# Tuning a minibinder against the ribonuclease VapC

A lone tryptophan stands out in the site studied here on the ribonuclease VapC from Pseudomonadota. It belongs to a largely helical surface that mixes nonpolar side chains with acidic and basic ones. The binder was an 85-residue miniprotein that met this surface with its first two helices and the loop between them.

Target sequence: MYLLDTNIISVVSPTNHERHDMEDLRHWIEAASDRLFLSAVTVAEVETGIAKARRLGATRKAEELARWLDLVLHLYSDRILPIDVPTARIAGQLFDQAVGRGGGPDFEDAAIAATAVRSGLVVLTRNVRHFELMDVPLLNPFDGLPSL

Starting binder: SELEDLDDLIKGLEAVLKLSTPELIKIHQKIFIRKYKKVFRKYVPKKLKNMPADDDDSDDVESKSYSVSTLKKMLAHLKKERKQQ

Here is the predicted structure of the unmutated complex.
């Protein structure tokens, strides 16, 4: 069971869907889809991108992303995990652990890591260094796709 | 419930058909049909499920990728079925 960070689920978004170097990961995401979870933080990050596109006048891009996000919300509805109070407490602990080890974490990464710890999930991310000071299970799917 | 799942299948197929490219439609329809496979198998006619698919996994129902035309026919049929429930 895997928790995708935002850059992993984005390989099936309108922005990235035709990149040749992501074809294997896109097919893996399709094949593994019932084992994949998302954080509510990912929804916020995608919504930030939609709002930015609207503010900059990229209306067609914003509409495409919004339609895609609506489908993701529908498709993953029972597998989008909230930042509830127990998760928020873990996020604070992981954030300060990373700071104490000399890192400069952001709260979004700590919240994603806390969500994975709370639900017993492995974080899939390309940016392993964002999480490595938090001692959470990690995989970079660009280094090798997990077995199905 | 089964009727809630049928409503979700209809809504999801509508959303899949609004995606901007055939590759997005291909990927998301497979994921979505797998999630709702019980109501898909029950309410989609065998004639439509047996339509040709442009997919190298065509012998696996859960791996089939249907054309936009076929998905629209499925959607129209499902909406008709839902009104009769």
């Amino acid at each position: 069971m895997y928790l995708l960070d935002t850059n992993i689920i984005s390989v099936v978004s309108p922005t990235n869907h035709e990149r040749h170097d992501m074809e294997d990961l896109r097919h893996w995401i399709e094949a593994a889809s019932d084992r994949l979870f998302l954080s509510a933080v990912t929804v916020a990050e995608v919504e930030t991108g939609i709002a930015k596109a609207r503010r900059l006048g990229a209306t067609r891009k914003a509409e495409e992303l919004a339609r895609w996000l609506d489908l993701v919300l529908h498709l993953y509805s029972d597998r989008i995990l909230p930042i509830d109070v127990p998760t928020a407490r873990i996020a604070g602990q992981l954030f300060d652990q990373a700071v104490g080890r000399g890192g400069g974490p952001d709260f979004e990464d700590a919240a994603i890591a806390a969500t994975a710890v709370r639900s017993g999930l492995v974080v899939l991310t390309r940016n392993v260094r964002h999480f490595e000071l938090m001692d959470v299970p990690l995989l970079n799917p660009f280094d090798g796709l997990p077995s199905l | 419930s089964e009727l809630e799942d049928l409503d979700d299948l209809i809504k999801g197929l509508e959303a899949v058909l609004k995606l901007s490219t055939p590759e997005l439609i291909k990927i998301h329809q497979k994921i979505f049909i797998r999630k709702y496979k019980k109501v898909f198998r029950k309410y989609v006619p065998k004639k439509l499920k047996n339509m040709p698919a442009d997919d190298d996994d065509s012998d696996d129902v859960e791996s089939k990728s249907y054309s936009v035309s076929t998905l629209k026919k499925m959607l129209a049929h499902l909406k008709k079925e839902r009104k009769q429930q």

All structures and binding outcomes described here were computed, and none was measured. Each round made one change to the incumbent, the best design up to that point, and compared the result with it.

## Round 1: Ile27Glu

Binder Ile27, in helix 2, lay against the target's Val12, Arg26 and Glu30. Changing it to glutamate brought a large predicted loss, and the starting design remained the incumbent. The variant could not be placed on the target with confidence. A carboxylate was probably a poor partner for nonpolar Val12, and the target's Glu30 may also have repelled it.

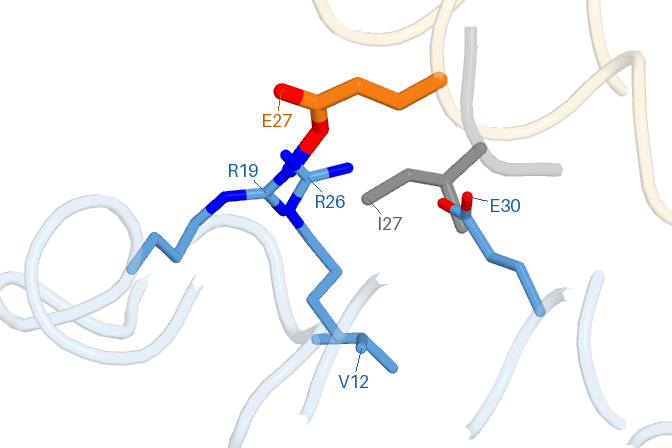
Ile27Glu, with the old side chain in gray, the new one in orange, and target residues Val12, Arg19, Arg26 and Glu30 in blue. Each close-up shows one of several predicted models, with close polar atoms joined by dashes; the text counts only contacts that most of the models share.

## Round 2: Thr21Asp

In the binder's connecting loop, Thr21 touched the target's His17 and hydrogen-bonded to it. With aspartate there, the design ranked better and became the incumbent.

Asp21 itself had no steady partner. Elsewhere, binder Ser20 gained a hydrogen bond to target Glu64, binder Lys35 came near the like-charged target Arg79, and binder Ile27 lost contact with target Glu30. The loop may have settled more favorably, but these mixed shifts offered no clear explanation.

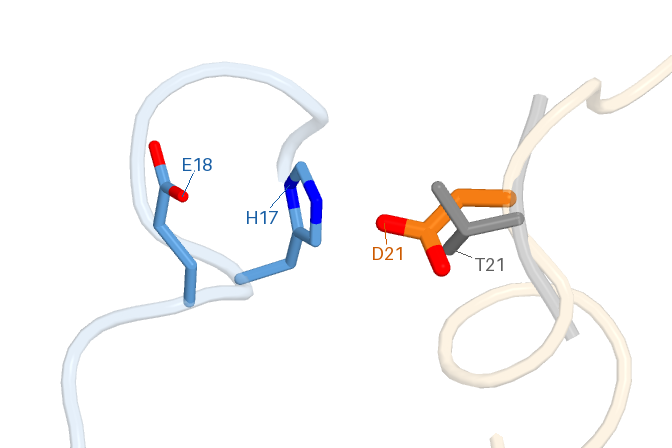
Thr21Asp beside the target's His17 and Glu18.

## Round 3: Leu24Asp

Leu24, in binder helix 2, rested on the target's Val12, Ser13 and Pro14. The modelled interface deteriorated sharply when it became aspartate, and the change was dropped. No reliable bound arrangement emerged. Burying a charge means stripping away its water, and this mostly nonpolar patch probably offered little in return.

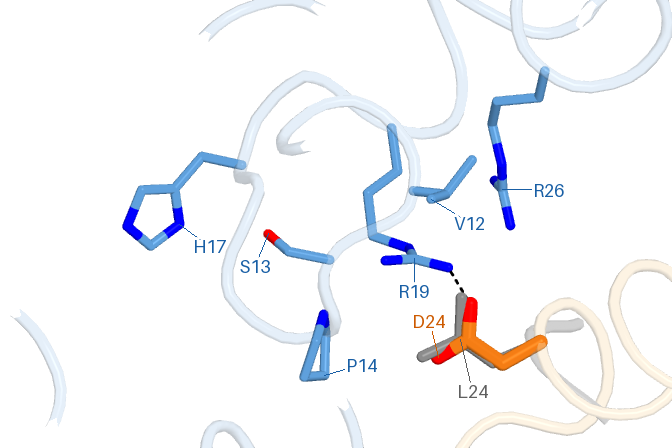
Leu24Asp among target residues including Val12, Ser13 and Pro14.

## Round 4: Leu24Val

The same leucine, still against the target's Val12, Ser13 and Pro14, was next changed to valine. This gave a predicted gain and was carried forward.

Val24 touched only Pro14, while binder Leu19 shifted its contact from target Leu71 to target Arg67. A shorter side chain that was still nonpolar may have let the neighboring loop sit more comfortably.

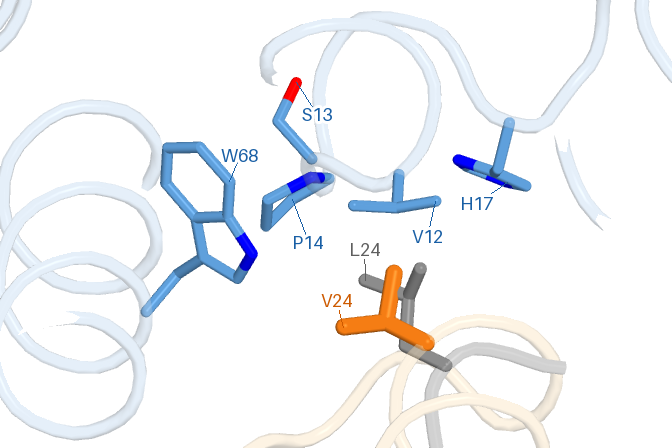
Leu24Val with the target's Val12, Ser13, Pro14, His17 and Trp68.

## Round 5: Met51Glu

Binder Met51 lay in a loop and had no lasting contact with the target. A glutamate there ranked about the same, so the incumbent stayed. The new residue found no partner either, which probably explained why such different chemistry mattered so little.

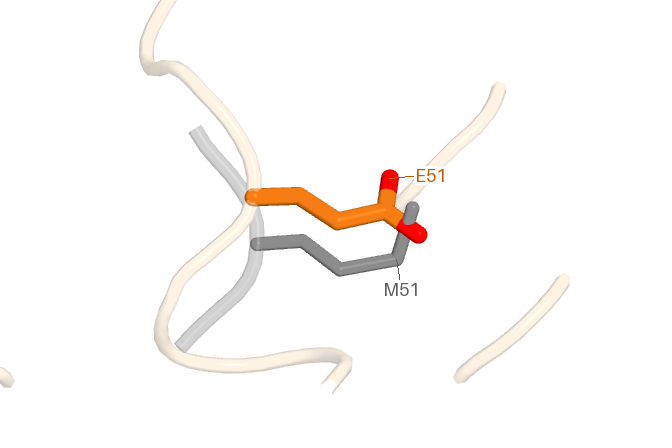
Met51Glu, with no target residue near enough to be drawn.

## Round 6: Arg34Glu

From binder helix 2, Arg34 formed a salt bridge with the target's Glu30 and a hydrogen bond to that residue's backbone. The glutamate variant ranked far worse and was set aside. Glu34 held no steady contact with the target. The likely cause was the loss of both interactions, since a carboxylate can neither pair with another negative charge nor donate a hydrogen bond.

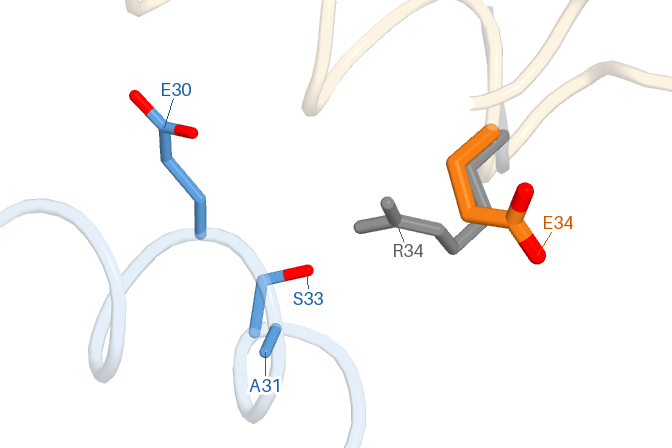
Arg34Glu near the target's Glu30, Ala31 and Ser33.

## Round 7: Gly12Tyr

Gly12, in binder helix 1, only grazed the target's Leu71 and His74. A large predicted loss followed its replacement with tyrosine, so glycine stayed. The model gave no trustworthy placement for the variant. Glycine lets helices approach closely, and there was probably no room for an aromatic ring.

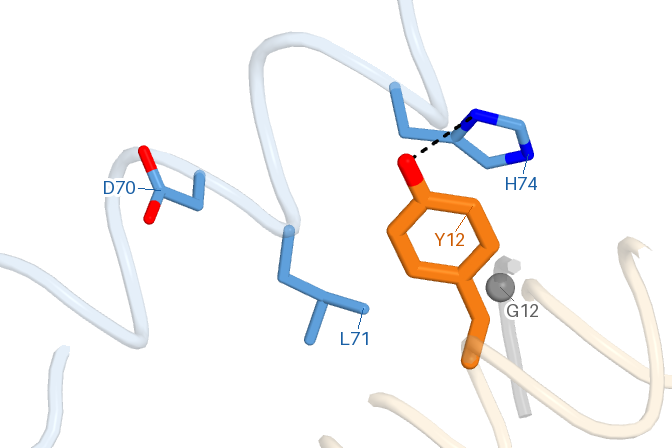
Gly12Tyr opposite the target's Asp70, Leu71 and His74.

## Round 8: Lys30Glu

The binder's Lys30, in helix 2, leaned on the target's Glu30. Reversing its charge with glutamate made the modelled interface deteriorate greatly, and the incumbent held. The two side chains still touched, but now placed negative charges close together. Repulsion was the likely cause, in keeping with the results at binder positions 27 and 34.

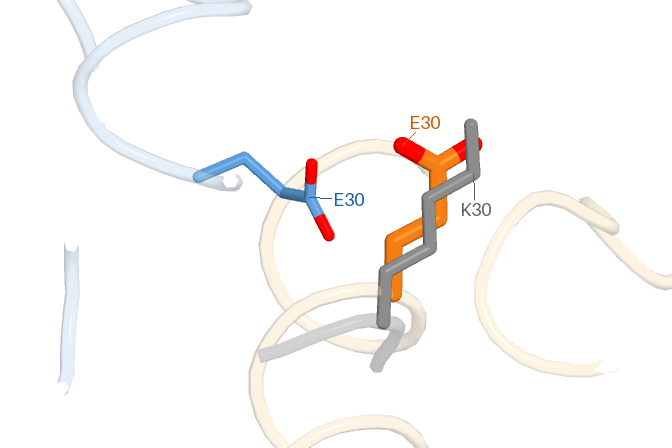
The binder's Lys30Glu change next to the target's Glu30.

## Round 9: Val24Glu

Binder Val24, whose one partner was the target's Pro14, was changed to glutamate. The design ranked far worse, and valine was retained. As with aspartate, no convincing complex was predicted. An extra methylene did not rescue the acid, suggesting that charge was the main difficulty here.

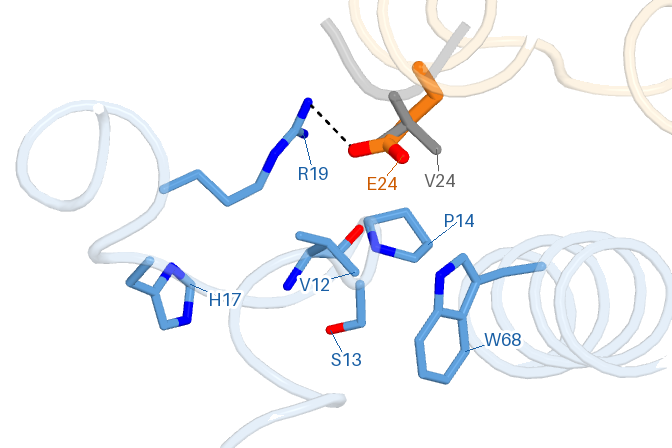
Val24Glu among target residues including Val12, Pro14 and Trp68.

## Round 10: Lys11Arg

Lys11, in binder helix 1, lay along the target's His74. Exchanging it for arginine left the ranking essentially level, and the change was not kept. Arg11 only brushed His74, while binder Asp21 gained a salt bridge to target Arg19. These differences may have offset each other, or neither may have mattered much.

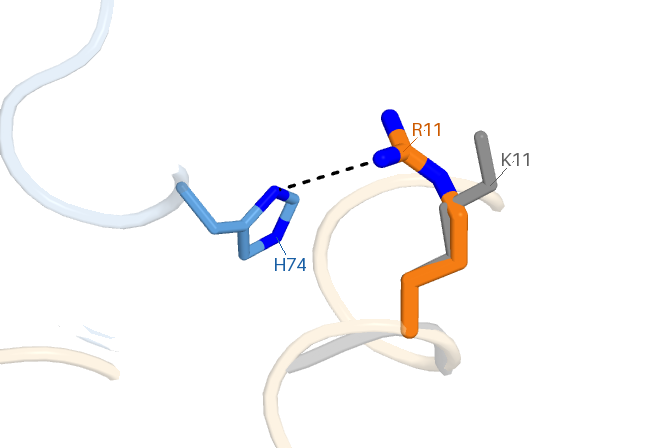
Lys11Arg alongside the target's His74.

## Round 11: Ile27Met

Binder Ile27 now touched the target's Val12 and Arg26. Methionine in its place produced a predicted loss and was discarded.

Met27 kept Val12 and reached the target's Ile29 and Glu30, but left Arg26, and binder Lys11 lost its contact with target His74. Being nonpolar was apparently not enough. The compact, branched isoleucine may have fitted better than a long, flexible chain.

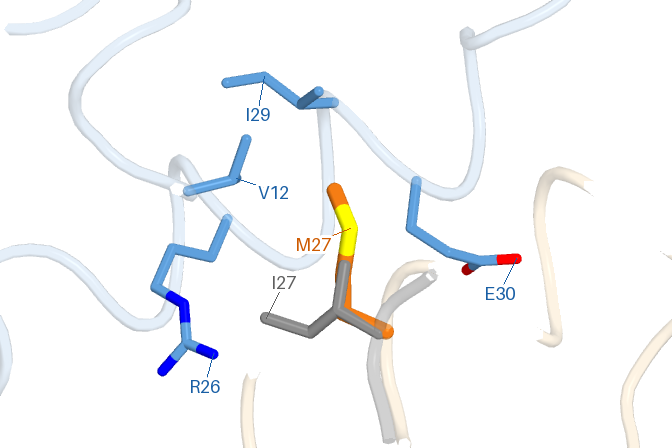
Ile27Met with the target's Val12, Arg26, Ile29 and Glu30.

## Round 12: Lys18Tyr

At the end of binder helix 1, Lys18 rested against the target's Arg67 and made a backbone hydrogen bond to it. Tyrosine ranked far worse, leaving the incumbent in place. Tyr18 still touched Arg67, but the hydrogen bond was gone. The bulky ring may have displaced the backbone, which is one way a side chain can break a bond it takes no part in.

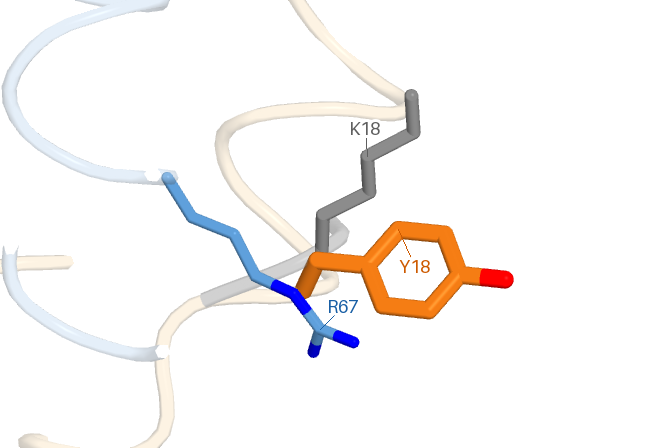
Lys18Tyr beside the target's Arg67.

## Round 13: His28Asn

His28, in binder helix 2, nestled against the target's Val12, Trp68 and Leu71 and hydrogen-bonded to the tryptophan. Changing it to asparagine caused a large predicted loss, so histidine stayed. The variant's position on the target was uncertain. Asparagine can also form hydrogen bonds, but it probably lacked the reach and flat ring surface needed to bond and pack here at once.

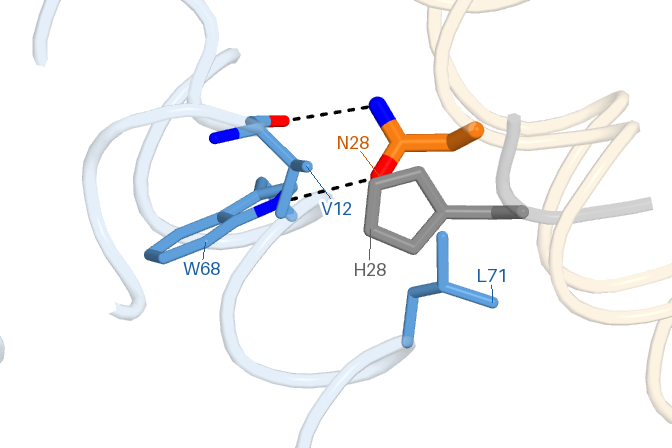
His28Asn with the target's Val12, Trp68 and Leu71.

## Round 14: Ala15Leu

The small Ala15, in binder helix 1, touched only the target's Leu71. With leucine there, the modelled interface improved greatly, and this design became the incumbent.

Leu15 kept that contact and extended to the target's Asp70 and His74. It probably filled space that a methyl group had left open, burying more nonpolar surface. Binder position 12, just one helical turn away, had not tolerated tyrosine, so the spare room seemed to be local.

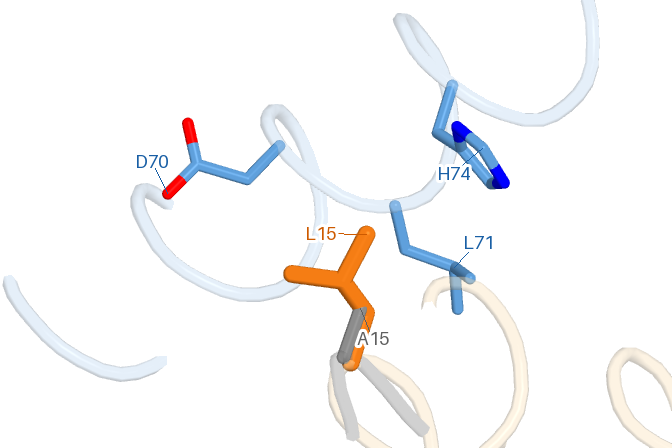
Ala15Leu facing the target's Asp70, Leu71 and His74.

## Round 15: Asp8Glu

Asp8, in binder helix 1, touched the target's His74 and formed a backbone hydrogen bond with it. Lengthening it to glutamate made no appreciable difference to the prediction, and aspartate remained. Glu8 preserved both contacts and added another hydrogen bond to His74. Competition from water, or the cost of ordering a longer side chain, may have cancelled the benefit.

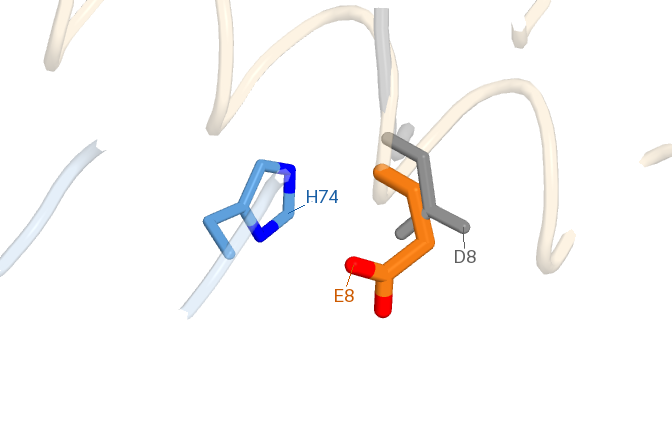
Asp8Glu next to the target's His74.

## Round 16: Asp21Pro

In the current incumbent, the binder's loop residue Asp21 formed a salt bridge with target Arg19. The proline variant ranked worse and was not carried forward.

Pro21 lay against target His17, as did binder Glu23 and Val24, and binder Leu19 regained target Leu71. This extra packing apparently did not make up for the lost charge, or for the restriction that proline places on a backbone.

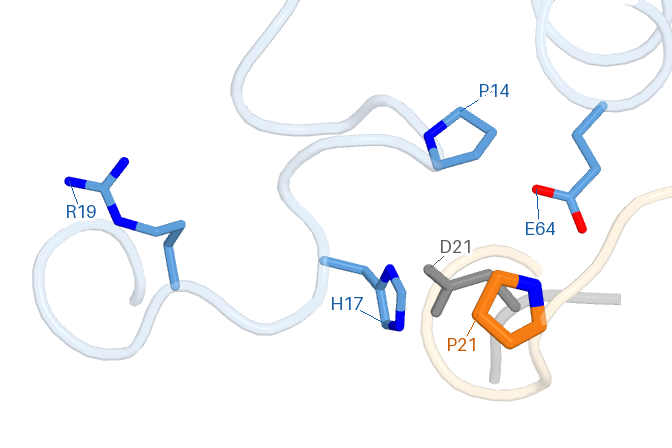
Asp21Pro with the target's Pro14, His17, Arg19 and Glu64.

## Round 17: Leu19Phe

Leu19, in the same binder loop, sat on the target's Arg67 and Trp68. The modelled interface deteriorated when it became phenylalanine, so leucine was kept. Phe19 retained both partners and added target Pro14, but binder Ser20 lost its hydrogen bond to target Glu64. Making room for the ring may have pushed the loop out of a favorable position.

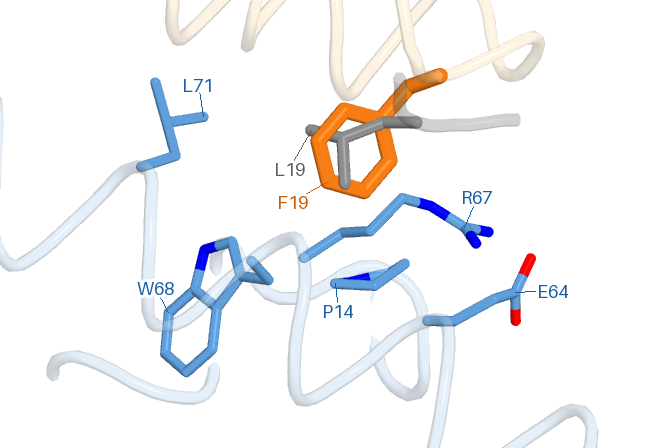
Leu19Phe among the target's Pro14, Glu64, Arg67, Trp68 and Leu71.

## Round 18: Phe32Leu

Phe32, in binder helix 2, spanned the target's Leu71, His74 and Leu75. Replacing it with leucine yielded a predicted gain and a new incumbent.

Leu32 touched only Leu75, so the contacts alone did not explain the result. Possibly, with binder Leu15 already covering Leu71 and His74, a smaller side chain eased crowding.

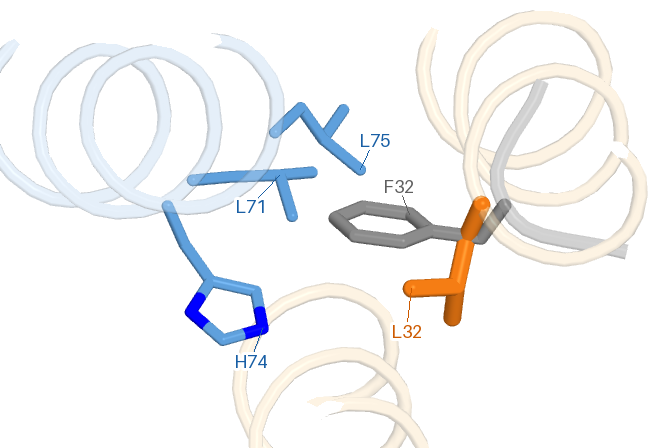
Phe32Leu opposite the target's Leu71, His74 and Leu75.

## The final design

The best design overall carried Thr21Asp, Leu24Val, Ala15Leu and Phe32Leu. It ranked far better than the start, and its interface was predicted with confidence.

Final binder: SELEDLDDLIKGLELVLKLSDPEVIKIHQKILIRKYKKVFRKYVPKKLKNMPADDDDSDDVESKSYSVSTLKKMLAHLKKERKQQ

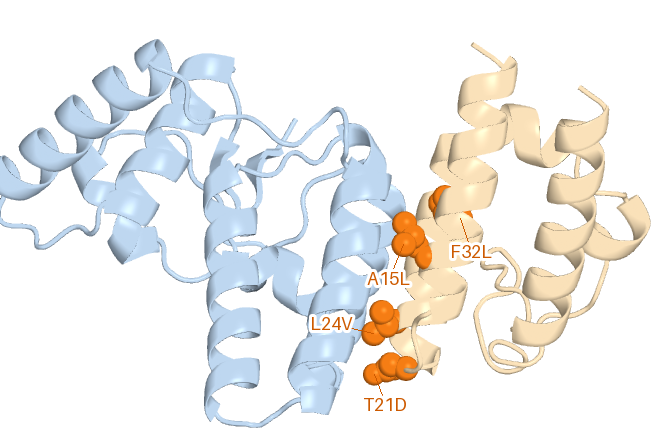
The final complex, with the target in pale blue, the binder in pale orange and the side chains that differ from the start as orange spheres.

## What this target wants from a binder

The predictions favored a nonpolar core with closely matched side-chain sizes. On the binder, that meant leucine at 15 against target Asp70, Leu71 and His74, valine at 24 on target Pro14, isoleucine at 27 by target Val12, and leucine at 32 on target Leu75. Binder His28 supplied both packing and a hydrogen bond to target Trp68. Binder Val16, Ile31 and Lys35 also lined the interface but were never varied.

Around this core, the predictions preferred basic residues at binder positions 30 and 34, facing target Glu30. In and beside the binder's loop, they favored Lys18 and Leu19 against target Arg67, and aspartate at 21.

They argued against acids at binder positions 24, 27, 30 and 34, and against the aromatic rings tried at 12, 18 and 19. Proline at 21, methionine at 27 and asparagine at 28 also brought predicted losses. Added contacts alone were a poor guide, since the modelled interface improved with a larger side chain at 15 but with smaller ones at 24 and 32.